The target was the SWIM-type domain-containing protein from a Porticoccaceae bacterium, possibly only one domain of it.

Target sequence: MSEINKVKVFRVQGAGPTPVTVKISRIGKALRIKCDCPAGAYMDPCVHWKSLFTGEDQNYLDITDEEILEIQDWLDDSDLDEALQNLLYFEGHEKNMHENLARQKRALRGRVIDILISEPQL

The binder was a minibinder of 77 residues, and the first reference was the starting design.

Starting binder sequence: NAEDEIERIIRRRLRRIRRVVGIDEELVEEFMEIMMAMAEAMMDEDDDDGFRRSHAPFYAFIILKAFRRMLRRFRAQ

Predicted structure:
């Protein structure tokens, strides 16, 4: 069944001097994505392909806008869709919690500093 | 703010898609209004701007998915 095995390979110019390579394979409803960046070596989702679905700007190479739209459509009925949605939600939650903790720590540290530089009373 | 970040993301995607499907600028702005209304409806009034900004990739993911559904219906007519 030829439509089951669809593959797209493209590159992304990130911060480093050498573009990374992303391979996306569709096998029926199974969507599989691999990037050769350091995170991809551990099968961690990276910005190089997550950006296709979140709209974050990336310098994509060797791929047309029509092909990008097709890949986005592959996600909508895939086995990856709900899992990626849940991951993005919890990454937002994690970032928000980190920012809240950092703010609280700065306030507590500031109170300590204020005490240390104050004039002793009594 | 989160809404400004989401608007920028969506406009960038619309520029790419406009080239592919050849929709006119007036229709692009109509789609923009619909998508920004969805963004506003998704955001809880009680959430602060920090929470909303931290979730911008999630909001954009949902909105862009809904946009692809609208686009498929438009092209099928």
């Amino acid at each position: 069944m030829s439509e089951i095995n669809k593959v797209k390979v493209f590159r992304v110019q990130g911060a480093g001097p050498t573009p990374v390579t992303v391979k996306i394979s569709r096998i029926g409803k199974a969507l599989r994505i691999k990037c050769d960046c350091p995170a991809g070596a551990y099968m961690d989702p990276c910005v190089h392909w997550k950006s296709l679905f979140t709209g974050e700007d990336q310098n994509y190479l060797d791929i047309t806008d029509e092909e990008i739209l097709e890949i986005q459509d592959w996600l909508d009925d895939s086995d990856l869709d709900e899992a990626l949605q849940n991951l993005l939600y919890f990454e937002g939650h994690e970032k928000n919690m980190h920012e809240n903790l950092a703010r609280q720590k700065r306030a507590l540290r500031g109170r300590v500093i204020d005490i240390l530089i104050s004039e002793p009373q009594l | 703010n989160a809404e400004d970040e989401i608007e920028r993301i969506i406009r960038r995607r619309l520029r790419r898609i406009r080239r592919v499907v050849g929709i006119d600028e007036e229709l692009v702005e109509e789609f923009m209004e619909i998508m920004m209304a969805m963004a506003e409806a998704m955001m809880d009034e009680d959430d602060d701007d920090g929470f909303r900004r931290s979730h911008a990739p999630f909001y954009a993911f949902i909105i862009l998915k809904a946009f692809r559904r609208m686009l498929r219906r438009f092209r099928a007519q």

Everything below, structures and outcomes alike, was computed rather than measured: the verdicts on binding are predictions drawn from a model's view of the interface.

The first mutant carried I62L. I62 sat on the binder's helix 3, where it packed against Q85 of the target. For the binder carrying I62L, association with the target was predicted to be on par with the reference, which therefore stayed unchanged. L62 still packed against Q85. Leucine and isoleucine are nonpolar and equal in size, which probably explains why so little changed.

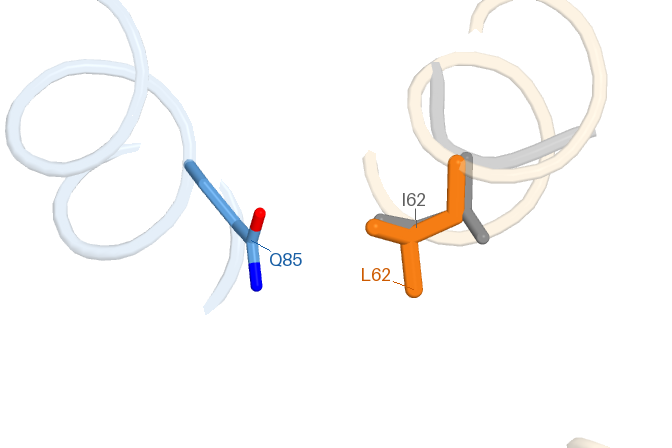
Close-up of I62L, with the old side chain in gray, the new one in orange and target residue Q85 in blue. Only one of the repeated predictions is pictured each time, with dashes for its possible hydrogen bonds; the description keeps to bonds found in a majority of the models.

The next mutant tested the same position with a larger, aromatic side chain, I62F. The starting point was again I62 against the target's Q85. The predicted affinity was flagged as down, and the reference was kept. F62 did reach Q85, but the neighboring binder residue F58 lost its own contact with that glutamine. The likely reason is size: the bulkier ring seems to have displaced a neighbor rather than added to it.

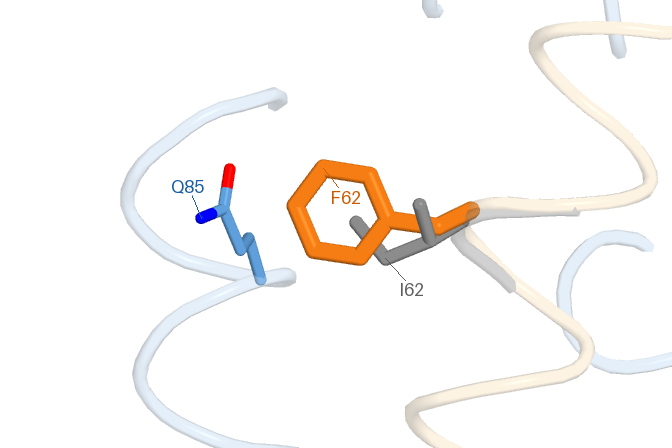
Close-up of I62F, with target residue Q85.

A triple mutant followed, R12D+L71N+R72Y. On helix 1, R12 formed a salt bridge with the target's D57 and a hydrogen bond to the backbone of G55. On helix 3, L71 packed on the target's L69, and R72 formed salt bridges with D73 and D76. Logged against the reference, this mutant was predicted to be worse, so none of its replacements was carried forward. All three new side chains lacked a steady contact with the target. Binder residues R13 and V20 picked up Q72 and L69, respectively, without making up the difference. A plausible reading is that the binder gave up positive charge facing an acidic surface, though the three replacements cannot be separated.

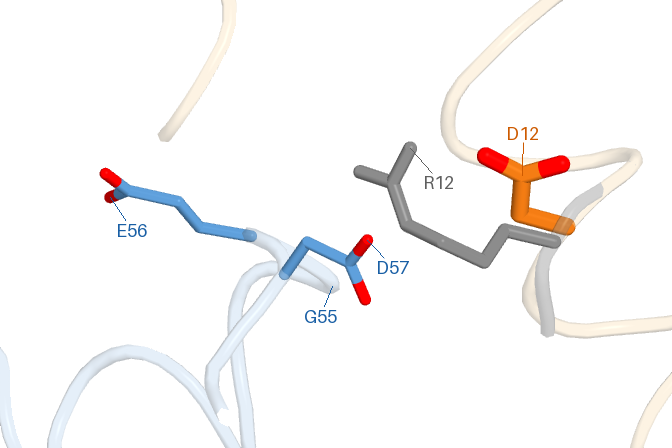
Close-up of R12D, with target residues G55, E56 and D57.

Consider next L71M alone. L71 packed on the target's L69. Relative to the reference, the predicted affinity was neither raised nor lowered, and the reference stood. M71 made no steady contact, but V20 of the binder now packed on L69, and R13 exchanged a hydrogen bond to the backbone of S51 for one to Q72. These gains may have offset the loss, which would suggest that position 71 matters only modestly.

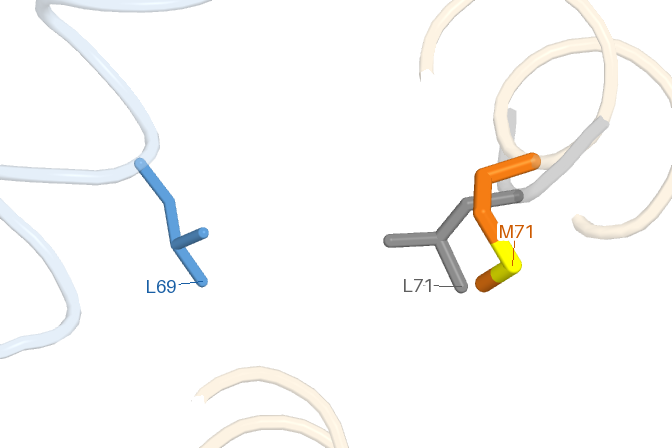
Close-up of L71M, with target residue L69.

The next replacement was A60L, on helix 3. A60 had only a marginal contact with the target's T54. The A60L mutant was predicted to associate with the target more readily than the reference, and it became the new reference. L60 packed properly on T54, while H55 of the binder lost a hydrogen bond to the backbone of Y89. Since this was a single replacement, the gain belongs to it: a larger nonpolar side chain probably covered surface that alanine was too small to reach.

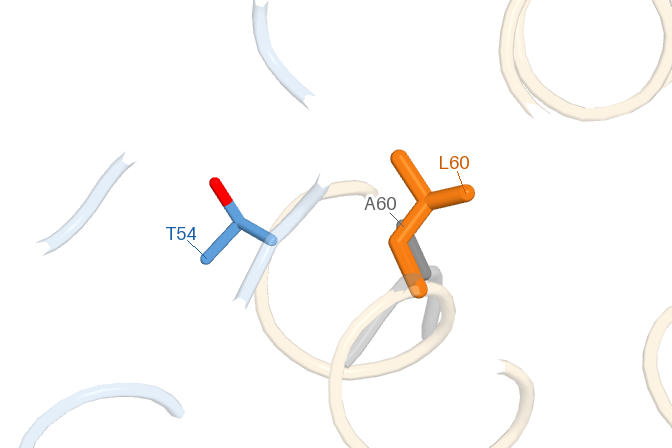
Close-up of A60L, with target residue T54.

On that background came R19N+H55T+R68L. R19 had a slight contact with the target's D65. H55 packed on Y89, G92 and H93 and hydrogen-bonded to the backbone of H93. R68 packed on Q72 and D73, hydrogen-bonded to the backbone of Q72 and formed a salt bridge with D76. With these three replacements in place, predicted binding fell sharply, and the reference was retained. N19 made no steady contact, T55 kept only G92, and L68 kept only Q72. The binder's K65 also lost its salt bridge with D76, though it gained a hydrogen bond to Q85. Lost charge pairing is a likely contributor, but the shares of the three cannot be assigned.

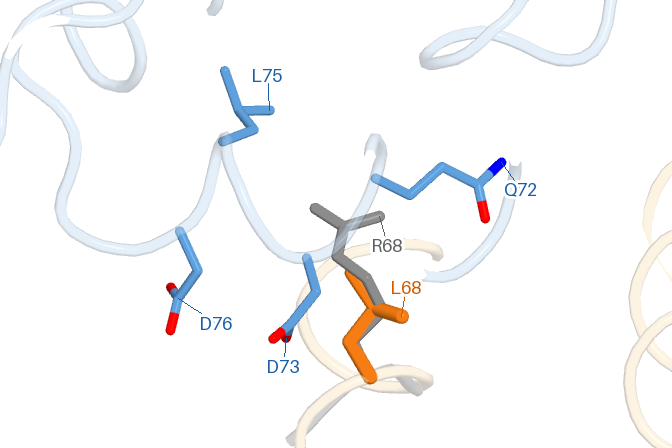
Close-up of R68L, with target residues Q72, D73, L75 and D76.

The following mutant, R13S+R16F, changed two arginines on helix 1. R13 lay lightly against S51, L52, G55, I68 and Q72 of the target, while R16 formed salt bridges with D57 and D65. For the binder carrying this pair, association was predicted to be strongly disfavored relative to the reference, which did not change. S13 had no steady contact. F16 packed on D65, I68 and L69, so it gained nonpolar contacts but could not pair with the acids. That loss of charge probably mattered, with the effect of S13 unresolved.

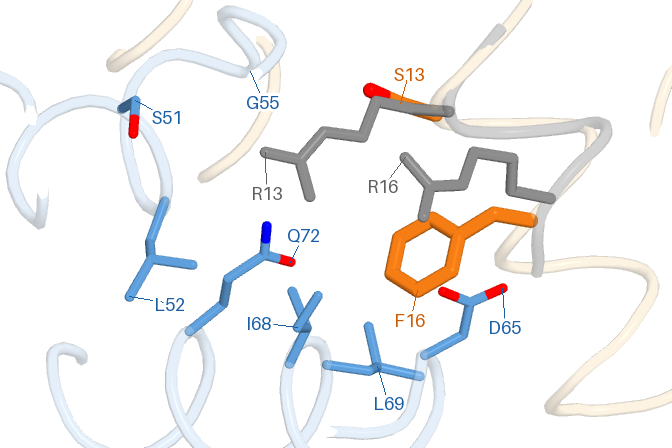
Close-up of R16F and R13S, with target residues S51, L52, G55, D65, I68, L69 and Q72.

Next came F51N+L64T, both on helix 3. F51 packed on the target's H93 and N96, and L64 packed on T54. The predicted affinity was flagged as far down, and neither replacement was kept. N51 hydrogen-bonded to N96 through both its side chain and its backbone but no longer packed on H93. T64 made only slight contact with F53 and Q72. The binder's K65 and R68 both lost salt bridges with D76, although R68 gained one with D73. The new hydrogen bonds evidently did not compensate, perhaps because two nonpolar side chains had been traded for smaller polar ones.

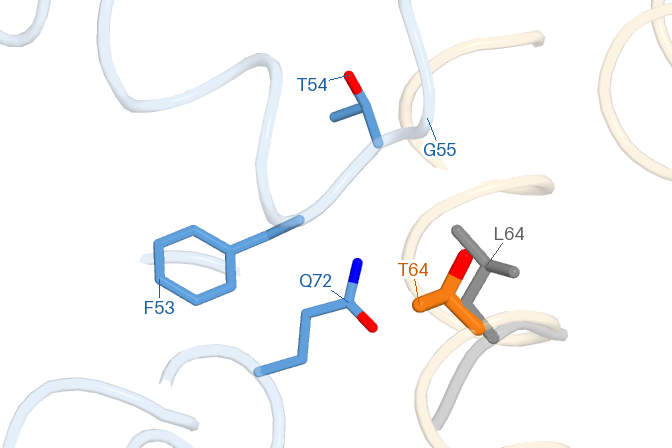
Close-up of L64T, with target residues F53, T54, G55 and Q72.

F51 was changed again in F51L+F61M. F51 still packed on the target's H93 and N96. F61 was buried more broadly, against F53, L75, L84, Q85 and L88. Set against the reference, this mutant was predicted to be worse, and the reference held. L51 kept both of its partners and added a backbone hydrogen bond to N96, whereas M61 lost F53. The missing aromatic contact at position 61 is a reasonable suspect, but the pair was never split.

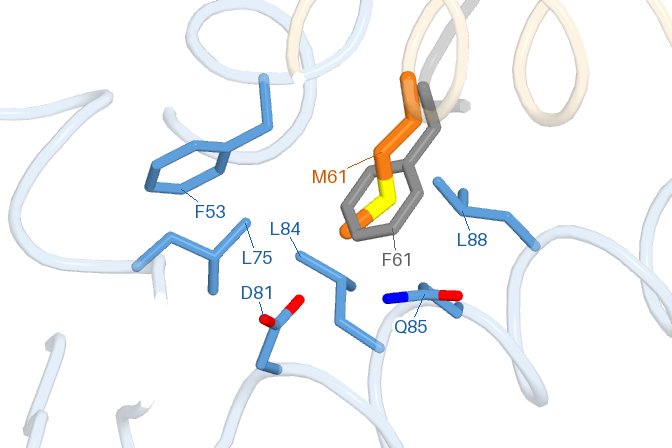
Close-up of F61M, with target residues F53, L75, D81, L84, Q85 and L88.

Consider now R13Q+F51A+H55Y. R13 had its light contacts around S51 and Q72 of the target, F51 packed on H93 and N96, and H55 packed on Y89, G92 and H93 with a hydrogen bond to the backbone of H93. Relative to the reference, the predicted affinity was raised, and all three replacements were carried forward. Q13 hydrogen-bonded to Q72, and A51 scarcely met N96. Y55 kept its packing, extended it to N96 and hydrogen-bonded to H93. Tyrosine offers both an aromatic ring and a hydroxyl, which suits this mixed patch, but the gain belongs to the trio.

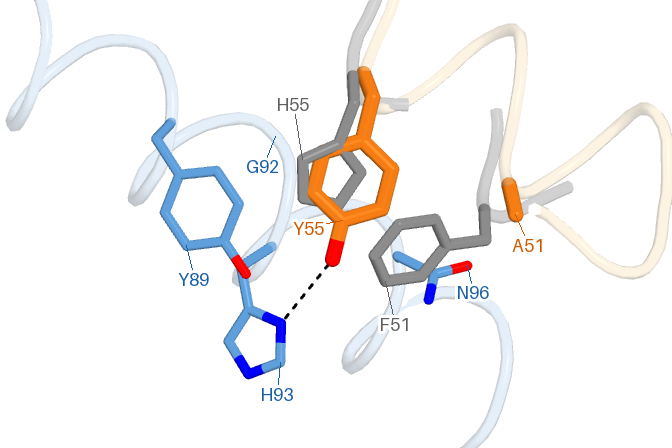
Close-up of H55Y and F51A, with target residues Y89, G92, H93 and N96.

The new tyrosine was then altered in Y55F+F58K. Y55 had the contacts just described, and F58 packed on the target's Q85, L88 and Y89. This mutant was predicted to associate far less readily than the reference, which was kept. F55 retained only a slight contact with K95, and K58 only Y89. The binder's R53 also came close to R103 of the target, a pairing of like charges. Putting a charged lysine where a ring had met L88 and Y89 probably hurt, and the loss of the tyrosine hydroxyl may have added to it.

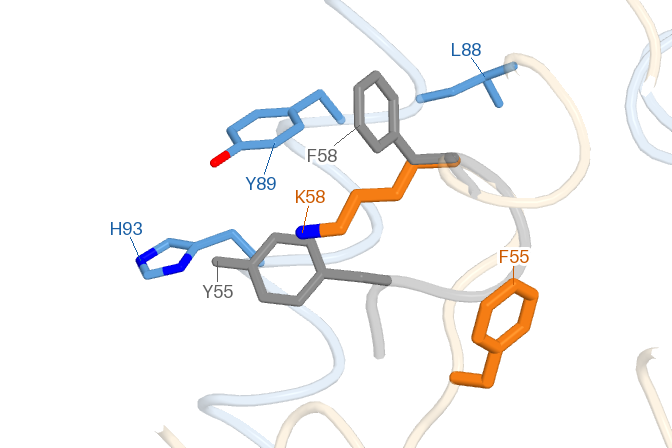
Close-up of Y55F and F58K, with the old binder laid onto the new pose and target residues L88, Y89 and H93.

Another triple followed, R19L+L64T+K65E. R19 formed a salt bridge with the target's D65, L64 packed on T54, and K65 paired with D81 and hydrogen-bonded to Q85. With the three replacements in place, predicted binding dropped steeply, so the reference was unchanged. The model did not settle on a dependable placement for this mutant, so no new contacts can be described. One plausible factor is charge: two positive side chains were lost, and E65 would carry the same sign as the target's acids.

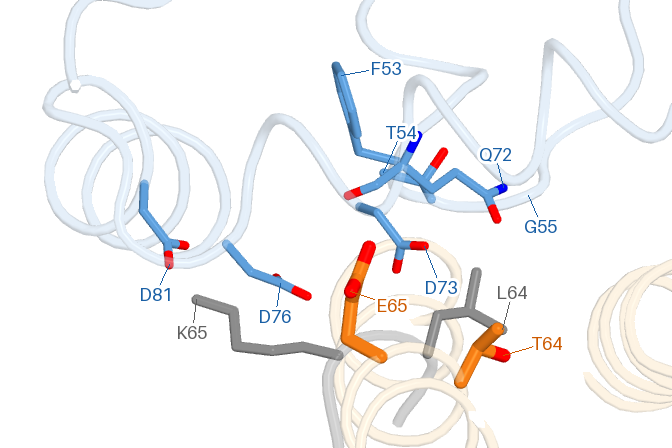
Close-up of K65E and L64T, with the variant laid onto the earlier design's pose and target residues F53, T54, G55, Q72, D73, D76 and D81.

The next mutant paired A41E with L64M. A41, on helix 2, had no steady contact with the target, while L64 packed on T54. For this binder, association was predicted to be on par with the reference, and neither replacement was adopted. E41 still met nothing on the target. M64 packed on F53 and G55 as well as T54, yet the wider contact brought no predicted benefit. Methionine remains nonpolar and similar in size to leucine, which may be why it was tolerated.

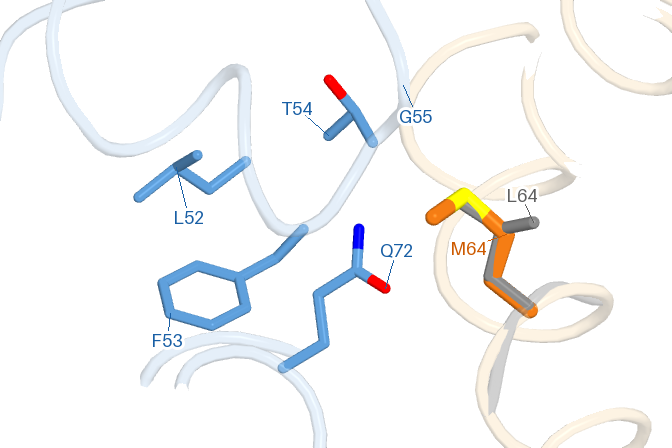
Close-up of L64M, with target residues L52, F53, T54, G55 and Q72.

Two small trims came together in I17V+S54A. I17 on helix 1 packed on the target's L69, and S54 on helix 3 packed on K95 and N96. The predicted affinity was flagged as up, and both replacements entered the reference. V17 and A54 kept exactly the same partners, so the contacts do not explain the gain, nor do they show which replacement produced it.

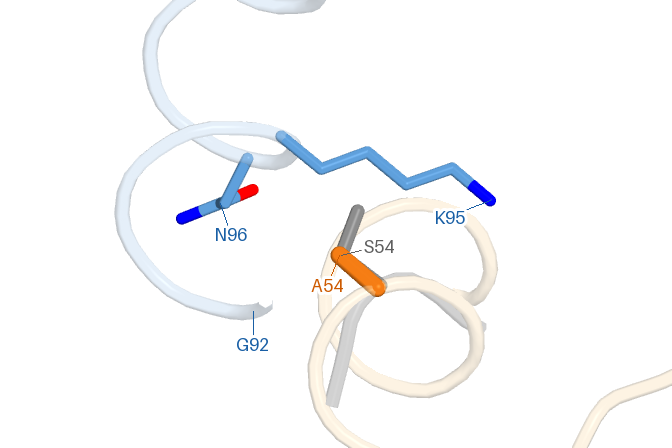
Close-up of S54A, with target residues G92, K95 and N96.

On this background, R19K+Y55P was tried. R19 formed its salt bridge with the target's D65, and Y55 packed on Y89, G92, H93 and N96 with a hydrogen bond to H93. Compared with the reference, the mutant was predicted to be worse, and it was set aside. K19 preserved the salt bridge, but P55 kept only G92, and A54 beside it lost K95 and N96. Proline lacks both the ring and the hydroxyl of tyrosine and fits poorly within a helix, so it is the likelier source of the loss.

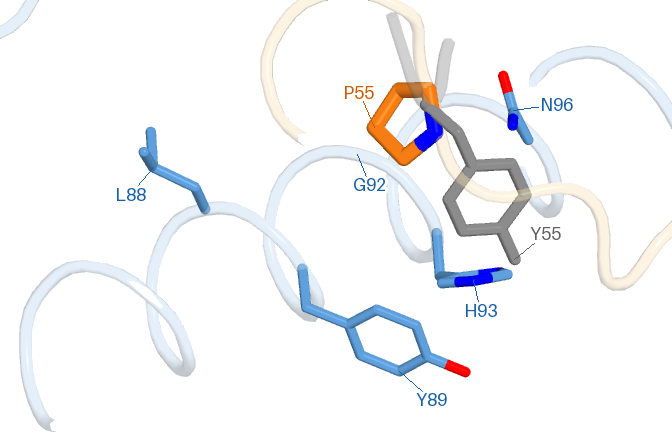
Close-up of Y55P, with target residues L88, Y89, G92, H93 and N96.

Consider P57Y by itself. P57, on helix 3, packed on the target's T54. Relative to the reference, the predicted affinity was neither raised nor lowered, and P57 stayed. Y57 packed on T54 and also on E56, but the binder's L60 lost its contact with T54. The larger side chain may simply have taken over a surface that L60 had been covering.

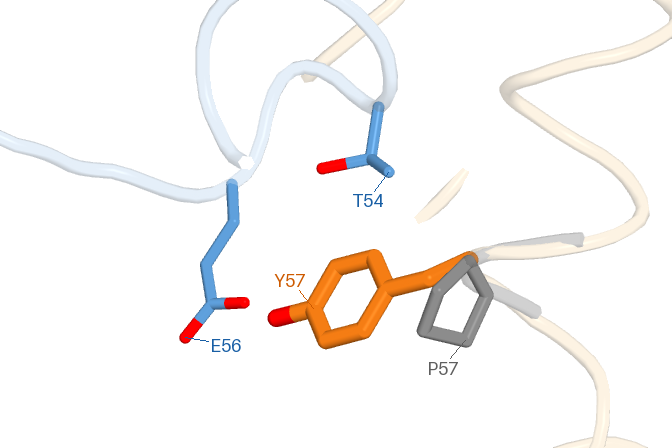
Close-up of P57Y, with target residues T54 and E56.

One more triple was R16F+V20M+R68H. R16 packed on D65, I68 and L69 of the target and formed a salt bridge with D65. V20 packed on D65, E66 and L69. R68 contacted Q72 and D73 and formed a salt bridge with D76. This mutant was predicted to associate less readily than the reference, and its replacements were not kept. F16 retained only D65, M20 lost D65, and H68 gained L69 and a hydrogen bond to Q72 but lost the salt bridge. The loss of two arginine charge pairs is a plausible cause, with the part played by M20 unknown.

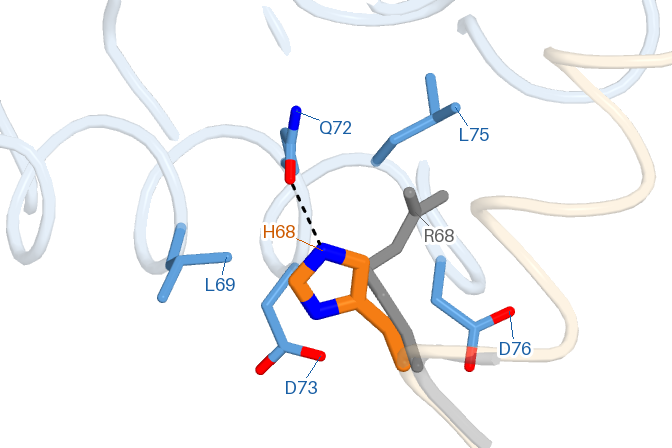
Close-up of R68H, with target residues L69, Q72, D73, L75 and D76.

The best design overall was therefore the reference that carried I17V+S54A on top of A60L and R13Q+F51A+H55Y. It was predicted to bind far better than the starting design.

Final binder sequence: NAEDEIERIIRRQLRRVRRVVGIDEELVEEFMEIMMAMAEAMMDEDDDDGARRAYAPFYLFIILKAFRRMLRRFRAQ

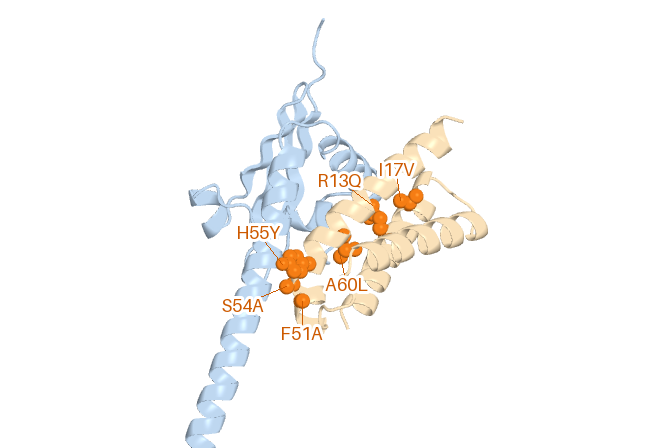
The whole final complex, with the target in pale blue, the binder in pale orange and the side chains that differ from the start as orange spheres.

What did this target want from a binder? The predictions favored two helices with different jobs. Helix 1, together with the end of helix 3, faced acidic residues of the target: D57, D65, D73, D76 and D81. Positive side chains suited positions 12, 16, 19, 65, 68 and 72. Every mutant that removed one of these charges was predicted to be worse, although always alongside other replacements. Lysine at 19 kept its salt bridge, so the charge there may matter more than the exact residue.

The middle of helix 3 called for nonpolar side chains. Phenylalanine at 58 and 61 covered the target's F53, L75, L84, L88 and Y89, and replacing either coincided with a loss. Leucine at 60 was the clearest single gain. Position 62 accepted isoleucine or leucine but not the bulkier phenylalanine, and position 64 tolerated methionine, while threonine there appeared only in mutants that fell far. Positions 57 and 71 were forgiving of the single replacements tried.

At position 55, tyrosine was favored beside Y89, G92, H93 and N96. Threonine, phenylalanine and proline there all appeared in weaker predicted binders, but never alone. Small residues at 51 and 54, glutamine at 13 and valine at 17 came with gains whose individual shares remain unknown. The things to avoid, then, were negative charge facing the acids, lysine in the aromatic patch, proline at 55, and added bulk that displaces a neighbor already in contact.